Substitutions in a minibinder against a Bacillales 3R-hydroxymyristoyl ACP dehydrase

Target sequence: MTDKKRDAITDRLPHRYPFLMVDCITDIQEGQWAKGTKKVTGTEWYFAGEGSERTMPHTMIVEALAQLGALAAMGQGGRLGFLSSIKGAEFCGHASPGDCLFLEYTLIKARRGFVVGRGQAAVEGKVIVSVDEIMVYIFE

Starting binder sequence: HYRIDEMIFISFPSTDGGGRINYLFLDGEEEIKEAKEFFRKRLKEFEALEKSDPDFDPDTHRVRHEGMSFTMEDVKIVLEVLERMDGFDIIFDN

Predicted complex (target, then binder):
């Protein structure tokens, strides 16, 4: 038996993070845009608080859009990308357990490891989050 | 219903593999400068501990900033992103 735990840690970090917040890529045009979905469940870690009304944090919705944007920019790269800034964000509604988020990201430009695009998230056809510019830094 | 016109919003997965997300929100040059100074100082403290304390564990020793908890690796990530943005004409300004 090899020391699988140590090796797995170094192998898992880059691949695990980009895919944790997006359940399915429904359509993609590499280098241009991507569409995906996220099923909001009541068992996710960010719901481990008090209160009778629970909504997916808006910051987590933006993170999902950023991950979708990294996929749109890189395709199948598996490289680690981190959200770094946002511009023109509007938060017009909420997603609750049982909802399905429909995510769209359109690439605007990329340079020097930064990827910038616009994104939106919708529930039942109504946009609840839109961001004019989402910037993601992608590590090599 | 609310709006954010422009902000540095750094988010990254926890380095402990638990799926948690760390956040850093910075609005304007002064907050950016203060954050860099804070995290550079914390990094030097981590490096000193690494050399001097045989019980130092970089995976569990953490510093706090605005309600969030950062390991040594988290601090390195934040600094790399912030420093790469220095002097960079961020597309958000066009």
């Amino acid at each position: 038996m090899t020391d699988k735990k140590r090796d797995a840690i170094t192998d898992r970090l880059p691949h695990r993070y980009p895919f944790l917040m997006v359940d399915c890529i429904t359509d993609i045009q590499e280098g241009q845009w991507a569409k995906g979905t996220k099923k909001v469940t009541g068992t996710e870690w960010y719901f481990a608080g008090e209160g009778s009304e629970r909504t997916m944090p808006h910051t987590m919705i933006v993170e999902a859009l950023a991950q979708l944007g990294a996929l749109a920019a890189m395709g199948q790269g598996g490289r680690l990308g981190f959200l770094s800034s946002i511009k023109g964000a509007e938060f017009c509604g909420h997603a609750s357990p049982g909802d399905c988020l429909f995510l769209e990201y359109t690439l605007i430009k990329a340079r020097r490891g930064f990827v910038v695009g616009r994104g939106q998230a919708a529930v039942e056809g109504k946009v609840i989050v839109s961001v004019d510019e989402i910037m993601v830094y992608i590590f090599e | 219903h609310y709006r954010i016109d422009e902000m540095i919003f750094i988010s990254f997965p926890s380095t402990d593999g638990g799926g948690r997300i760390n956040y850093l929100f910075l609005d304007g040059e002064e907050e950016i400068k203060e954050a860099k100074e804070f995290f550079r100082k914390r990094l030097k403290e981590f490096e000193a501990l690494e050399k001097s304390d045989p019980d130092f564990d970089p995976d569990t020793h953490r510093v706090r900033h605005e309600g969030m908890s950062f390991t040594m690796e988290d601090v390195k990530i934040v600094l790399e992103v912030l420093e790469r943005m220095d002097g960079f004409d961020i597309i958000f300004d066009n």

The target was 3R-hydroxymyristoyl ACP dehydrase from Bacillales. The site centered on a stretch of target strand from F82 to F91, which paired with the backbone of the 94-residue binder's first two strands. Target H58, T59, M60 and E63 met side chains from the binder's strands, while target F114, M135, Y137 and F139 offered a largely aromatic surface to its helices. All structures and binding outcomes described here were computed, and none was measured.

Each trial altered the parent sequence, meaning the best design up to that point. Substituted positions always belong to the binder.

Trial 1 changed F to M at position 9, and predicted affinity increased. Methionine kept the contacts with target T59, V62 and L83 and the backbone hydrogen bond to target S84, and it also reached target I86. A flexible nonpolar chain may have fitted this surface better than a rigid ring. The substitution was carried forward.

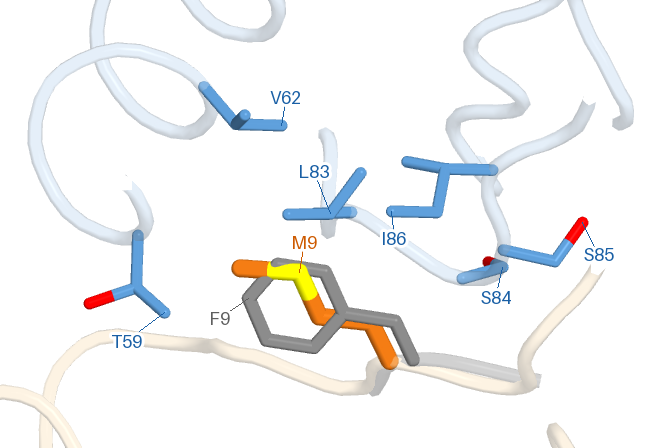
F to M at position 9 near target T59, V62, L83 and I86, with the old side chain in gray, the new one in orange and target residues in blue. The close-ups each come from a single predicted structure, whose polar contacts are dashed; a bond that most other predictions lack is treated as absent in the text.

In trial 2, R to Y at position 84 was predicted to destabilize the complex. Tyrosine still lay against target F114 and Y137 but lacked arginine's hydrogen bond to the latter. Binder E80 and V81 also lost their contacts with target Y137, suggesting that the ring disturbed how the helix sat. The parent sequence was retained.

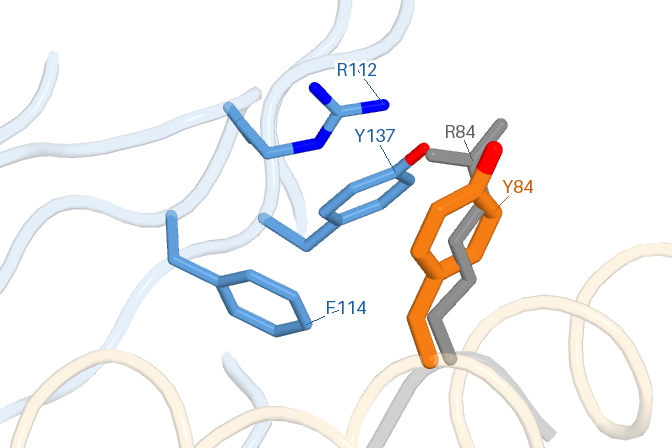
R to Y at position 84, with target R112, F114 and Y137.

Trial 3 combined F to I at position 88 with I to E at position 91, and the pair was computed to be favorable. Position 88 added target R111 and R112 to its contact with target F114. Position 91, previously without a stable contact, met both arginines and formed a salt bridge with target R112. An acid plausibly suited this basic patch, although neither substitution was tested alone. Both entered the parent sequence.

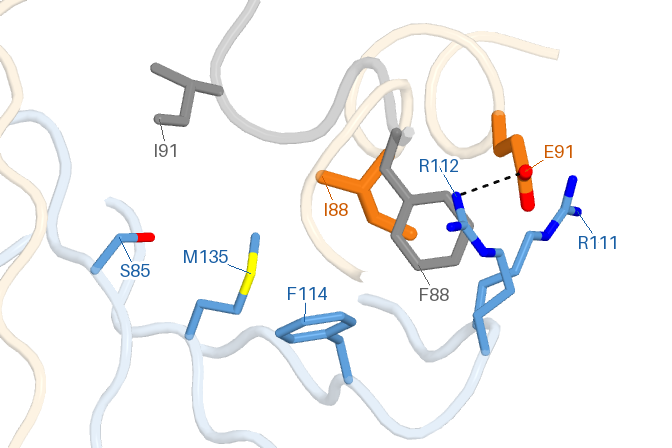
F to I at position 88 and I to E at position 91, with target R111, R112 and F114.

Trial 4, H to G at position 1, left predicted affinity about the same. Histidine had rested against target C92, whereas glycine only grazed target F91 and C92. The terminal side chain apparently contributed little, and it was left as histidine.

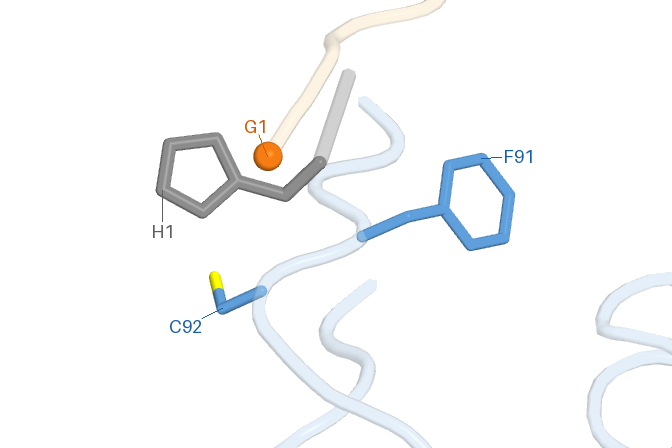
H to G at position 1, beside target F91 and C92.

Trial 5 changed R to F at position 84, and predicted affinity decreased sharply. Phenylalanine kept the contact with target F114 but lost those with target R112 and Y137. Binder E80 also separated from target Y137, so an aromatic residue here again seemed to unsettle a neighboring interaction. Arginine was kept.

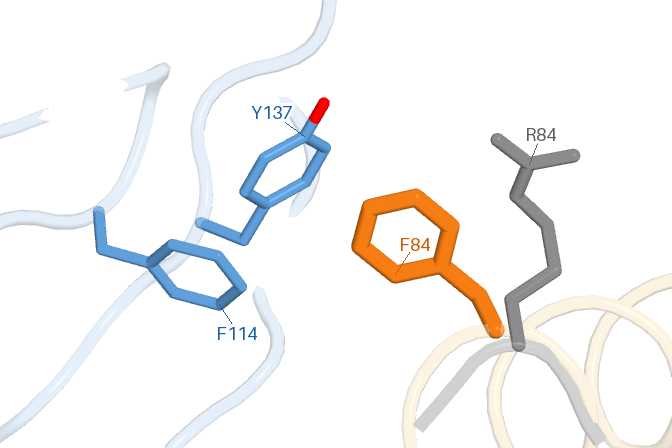
R to F at position 84 near target F114 and Y137, with the old binder superimposed on the new pose.

In trial 6, M to Y at position 9 and I to Y at position 88 were together computed to be strongly unfavorable. Binder Y9 kept the nonpolar contacts and added a hydrogen bond to the backbone of target T59. Binder Y88 left target R111, R112 and F114 for target V116 and M135, while binder S11 and E80 lost hydrogen bonds to the target. Either ring may have been too bulky, and neither was adopted.

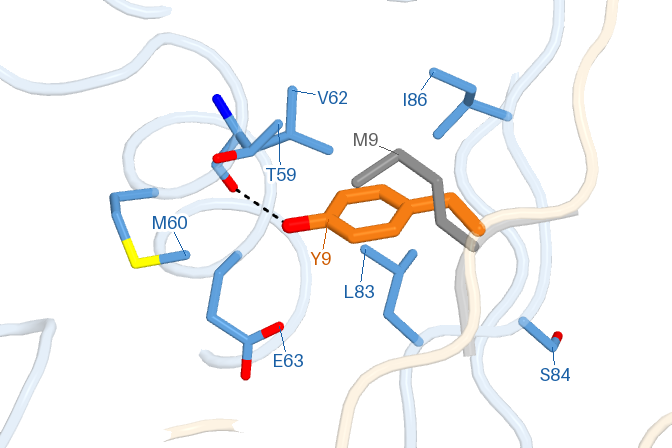
M to Y at position 9, among target T59, V62, L83 and I86.

Trial 7 paired Y to H at position 2 with I to Q at position 8, and predicted affinity decreased. Histidine preserved the pairing with target F91 but lost tyrosine's hydrogen bond to target H58. Position 8 only brushed target S84 and S85 in either form. The missing bond or the loss of a strand-favoring isoleucine could have been responsible, and the pair was discarded.

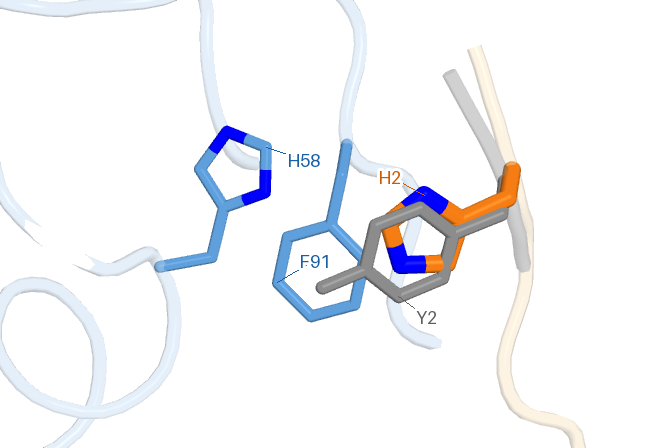
Y to H at position 2, with target H58 and F91.

Trial 8 introduced R to W at position 3, Y to D at position 23 and E to A at position 73, which were predicted to destabilize the complex greatly. Tryptophan touched target E90 but could not replace arginine's salt bridge. Aspartate lost tyrosine's hydrogen bonds to target T59 and E63, and its charge may have been poorly tolerated near that glutamate. Position 73 had little contact before and no stable contact afterward. The effects could not be separated, and the parent sequence stood.

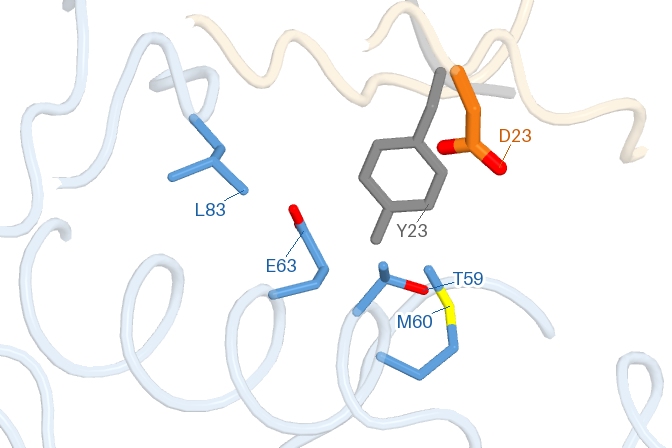
Y to D at position 23, with target T59, M60 and E63.

In trial 9, R to M at position 3 with V to A at position 81 produced a large decrease in predicted affinity. The salt bridge to target E90 again disappeared, and the smaller residue at 81 touched target F82 instead of Y137. The binder shifted, and its E80 lost contact with target Y137. Both lost charge pairing and reduced packing may have contributed. Neither substitution was kept.

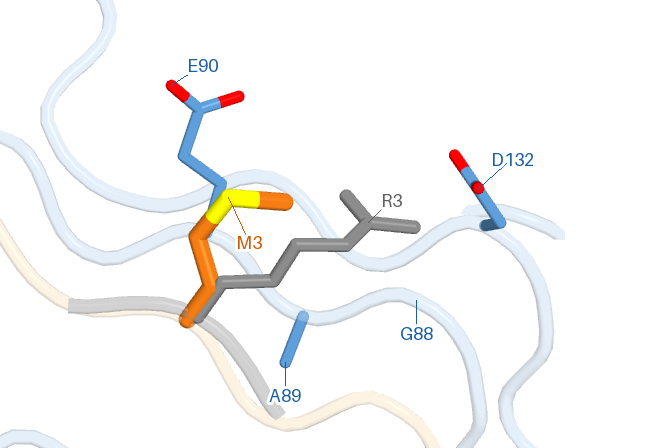
R to M at position 3, near target G88, A89 and E90.

Trial 10, I to M at position 77, was predicted to stabilize the complex. Isoleucine had contacted only target F139, whereas methionine also reached target L80 and F82. Its longer, unbranched chain probably spanned this hydrophobic patch more fully. This variant became the parent sequence.

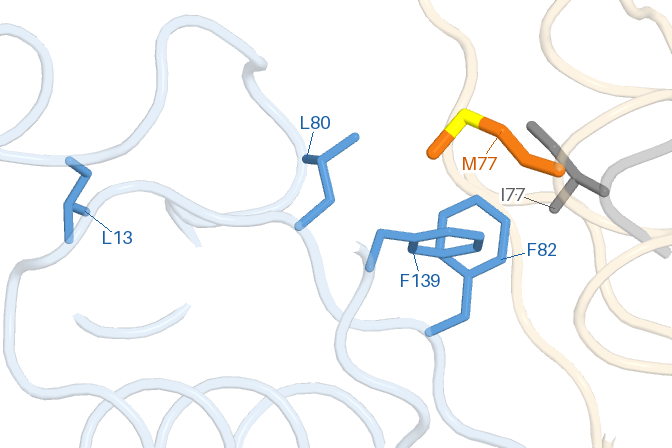
I to M at position 77, with target L80, F82 and F139.

In trial 11, I to S at position 8 was computed to be unfavorable. Both residues made only marginal contact with target S84 and S85, so the local contacts did not explain the result. Neighboring binder M9 lost its packing against target T59 and V62, which suggested an indirect effect on the strand. Isoleucine remained.

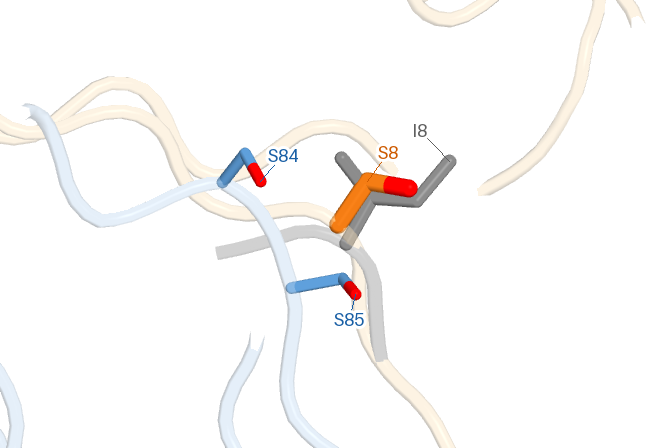
I to S at position 8, beside target S84 and S85.

Trial 12 changed R to N at position 84, with essentially no change in predicted affinity. Asparagine kept the packing against target F114 and Y137 and the backbone hydrogen bond to target R112. A side-chain hydrogen bond to that residue was lost, perhaps offset by removing a positive charge close to it. Arginine thus appeared replaceable, although it stayed in the parent sequence.

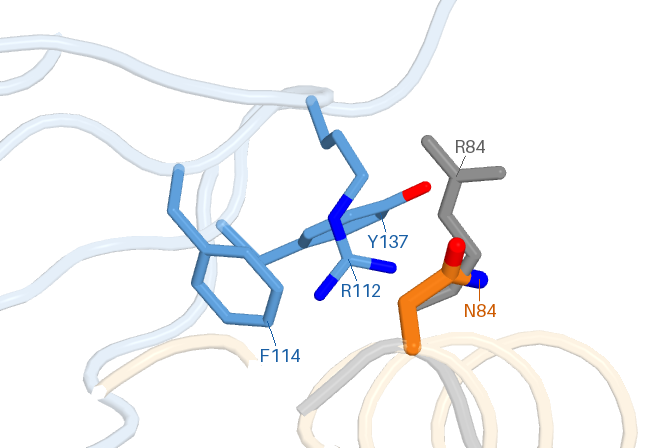
R to N at position 84, with target R112, F114 and Y137.

Trial 13 combined E to H at position 6 with D to E at position 86 and was computed to be roughly neutral. Histidine lay against target K87 as glutamate had, while position 86 lost its backbone hydrogen bond to target R112. These differences were either minor or compensating, and neither substitution was carried forward.

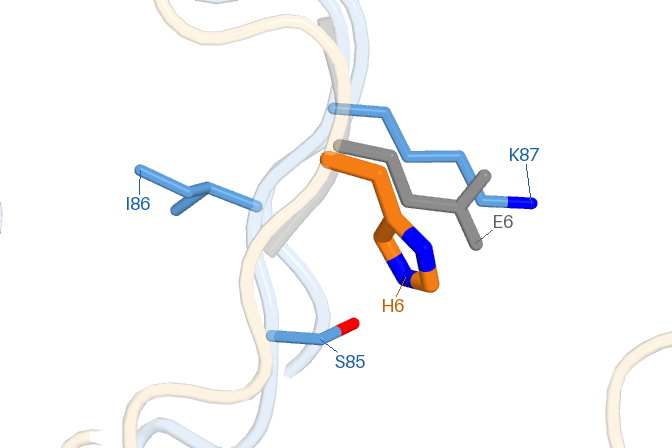
E to H at position 6, near target S85, I86 and K87.

In trial 14, M to P at position 7 and E to I at position 91 were predicted to destabilize the complex severely. The binder could no longer be placed reliably, so its new contacts were unknown. In the parent sequence, binder M7 paired with the backbone of target I86, and binder E91 formed salt bridges with target R111 and R112. Proline lacks the amide hydrogen used in strand pairing and isoleucine has no charge, so either could have contributed. Both were rejected.

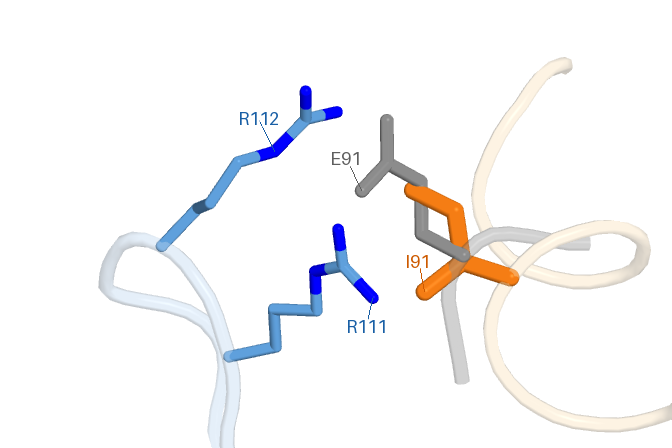
E to I at position 91, with target R111 and R112.

Trial 15 changed G to P at position 17 and E to L at position 80, and predicted affinity decreased. Leucine retained contact with target F139 but lost glutamate's packing and hydrogen bond with target Y137. Position 17 made no lasting target contact in either form, although proline may have constrained its loop. The parent sequence was unchanged.

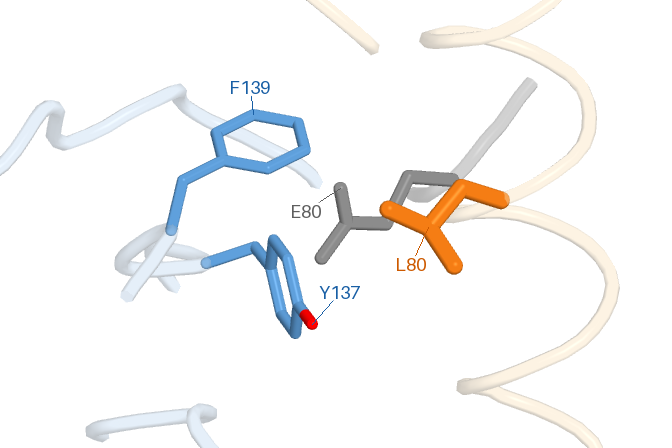
E to L at position 80, with target Y137 and F139.

Trial 16 brought together E to V at position 6, F to Y at position 12 and Y to Q at position 23, and the set was computed to be favorable. Valine kept the contact with target K87. Binder Y12 stayed against target F82 and reached target R16, which binder P13 and T15 now also engaged. Glutamine preserved the contacts with target T59 and M60 and added a hydrogen bond to the threonine side chain. The added polar contacts may explain the gain, but no substitution was isolated. All three were carried forward.

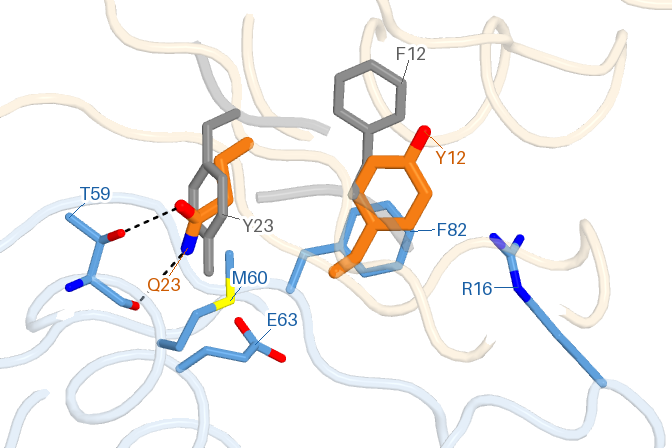
Y to Q at position 23 and F to Y at position 12, with target R16, T59, M60 and F82.

In trial 17, R to A at position 20 was predicted to destabilize the complex. Alanine still touched target W45, but binder Y12 lost contact with target R16. The longer arginine may have covered the tryptophan better or steadied the loop, though the contacts did not settle this. Arginine was retained.

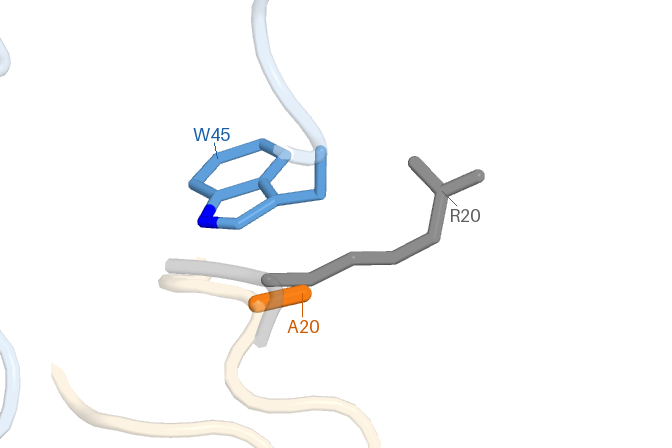
R to A at position 20, beside target W45.

The best design came from trial 16, and its predicted affinity was far above that of the starting binder. It differed from the start by carrying V6, M9, Y12, Q23, M77, I88 and E91.

Final binder sequence: HYRIDVMIMISYPSTDGGGRINQLFLDGEEEIKEAKEFFRKRLKEFEALEKSDPDFDPDTHRVRHEGMSFTMEDVKMVLEVLERMDGIDIEFDN

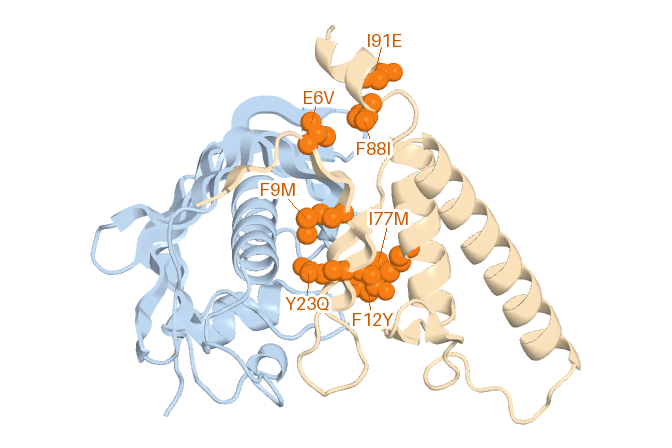
The whole final complex, with the target in pale blue, the binder in pale orange and side chains that differ from the start as orange spheres.

Overall, the predictions favored a binder that paired its backbone with target L83 to F91 through positions 2, 4, 5, 7, 9 and 11. They preferred flexible hydrophobic methionines at position 9, against target L83 and I86, and at position 77, against target L80, F82 and F139. Single substitutions also supported keeping isoleucine at 8 and arginine at 20. Position 84 accepted polar arginine or asparagine, whereas aromatic rings there were disfavored.

Less directly, combined substitutions pointed to complementary charges, with binder R3 facing target E90 and binder E91 near target R111 and R112. They also favored hydrogen-bonding side chains at 2, 23 and 80 for target H58, T59 and Y137, respectively, along with tyrosine at 12 for target R16 and F82 and branched nonpolar residues at 81 and 88 for the aromatic surface. Changes to avoid, on the same joint evidence, included proline in the pairing strand, tyrosine at 9 or 88, aspartate at 23, alanine at 81 and nonpolar replacements at 3, 80 or 91.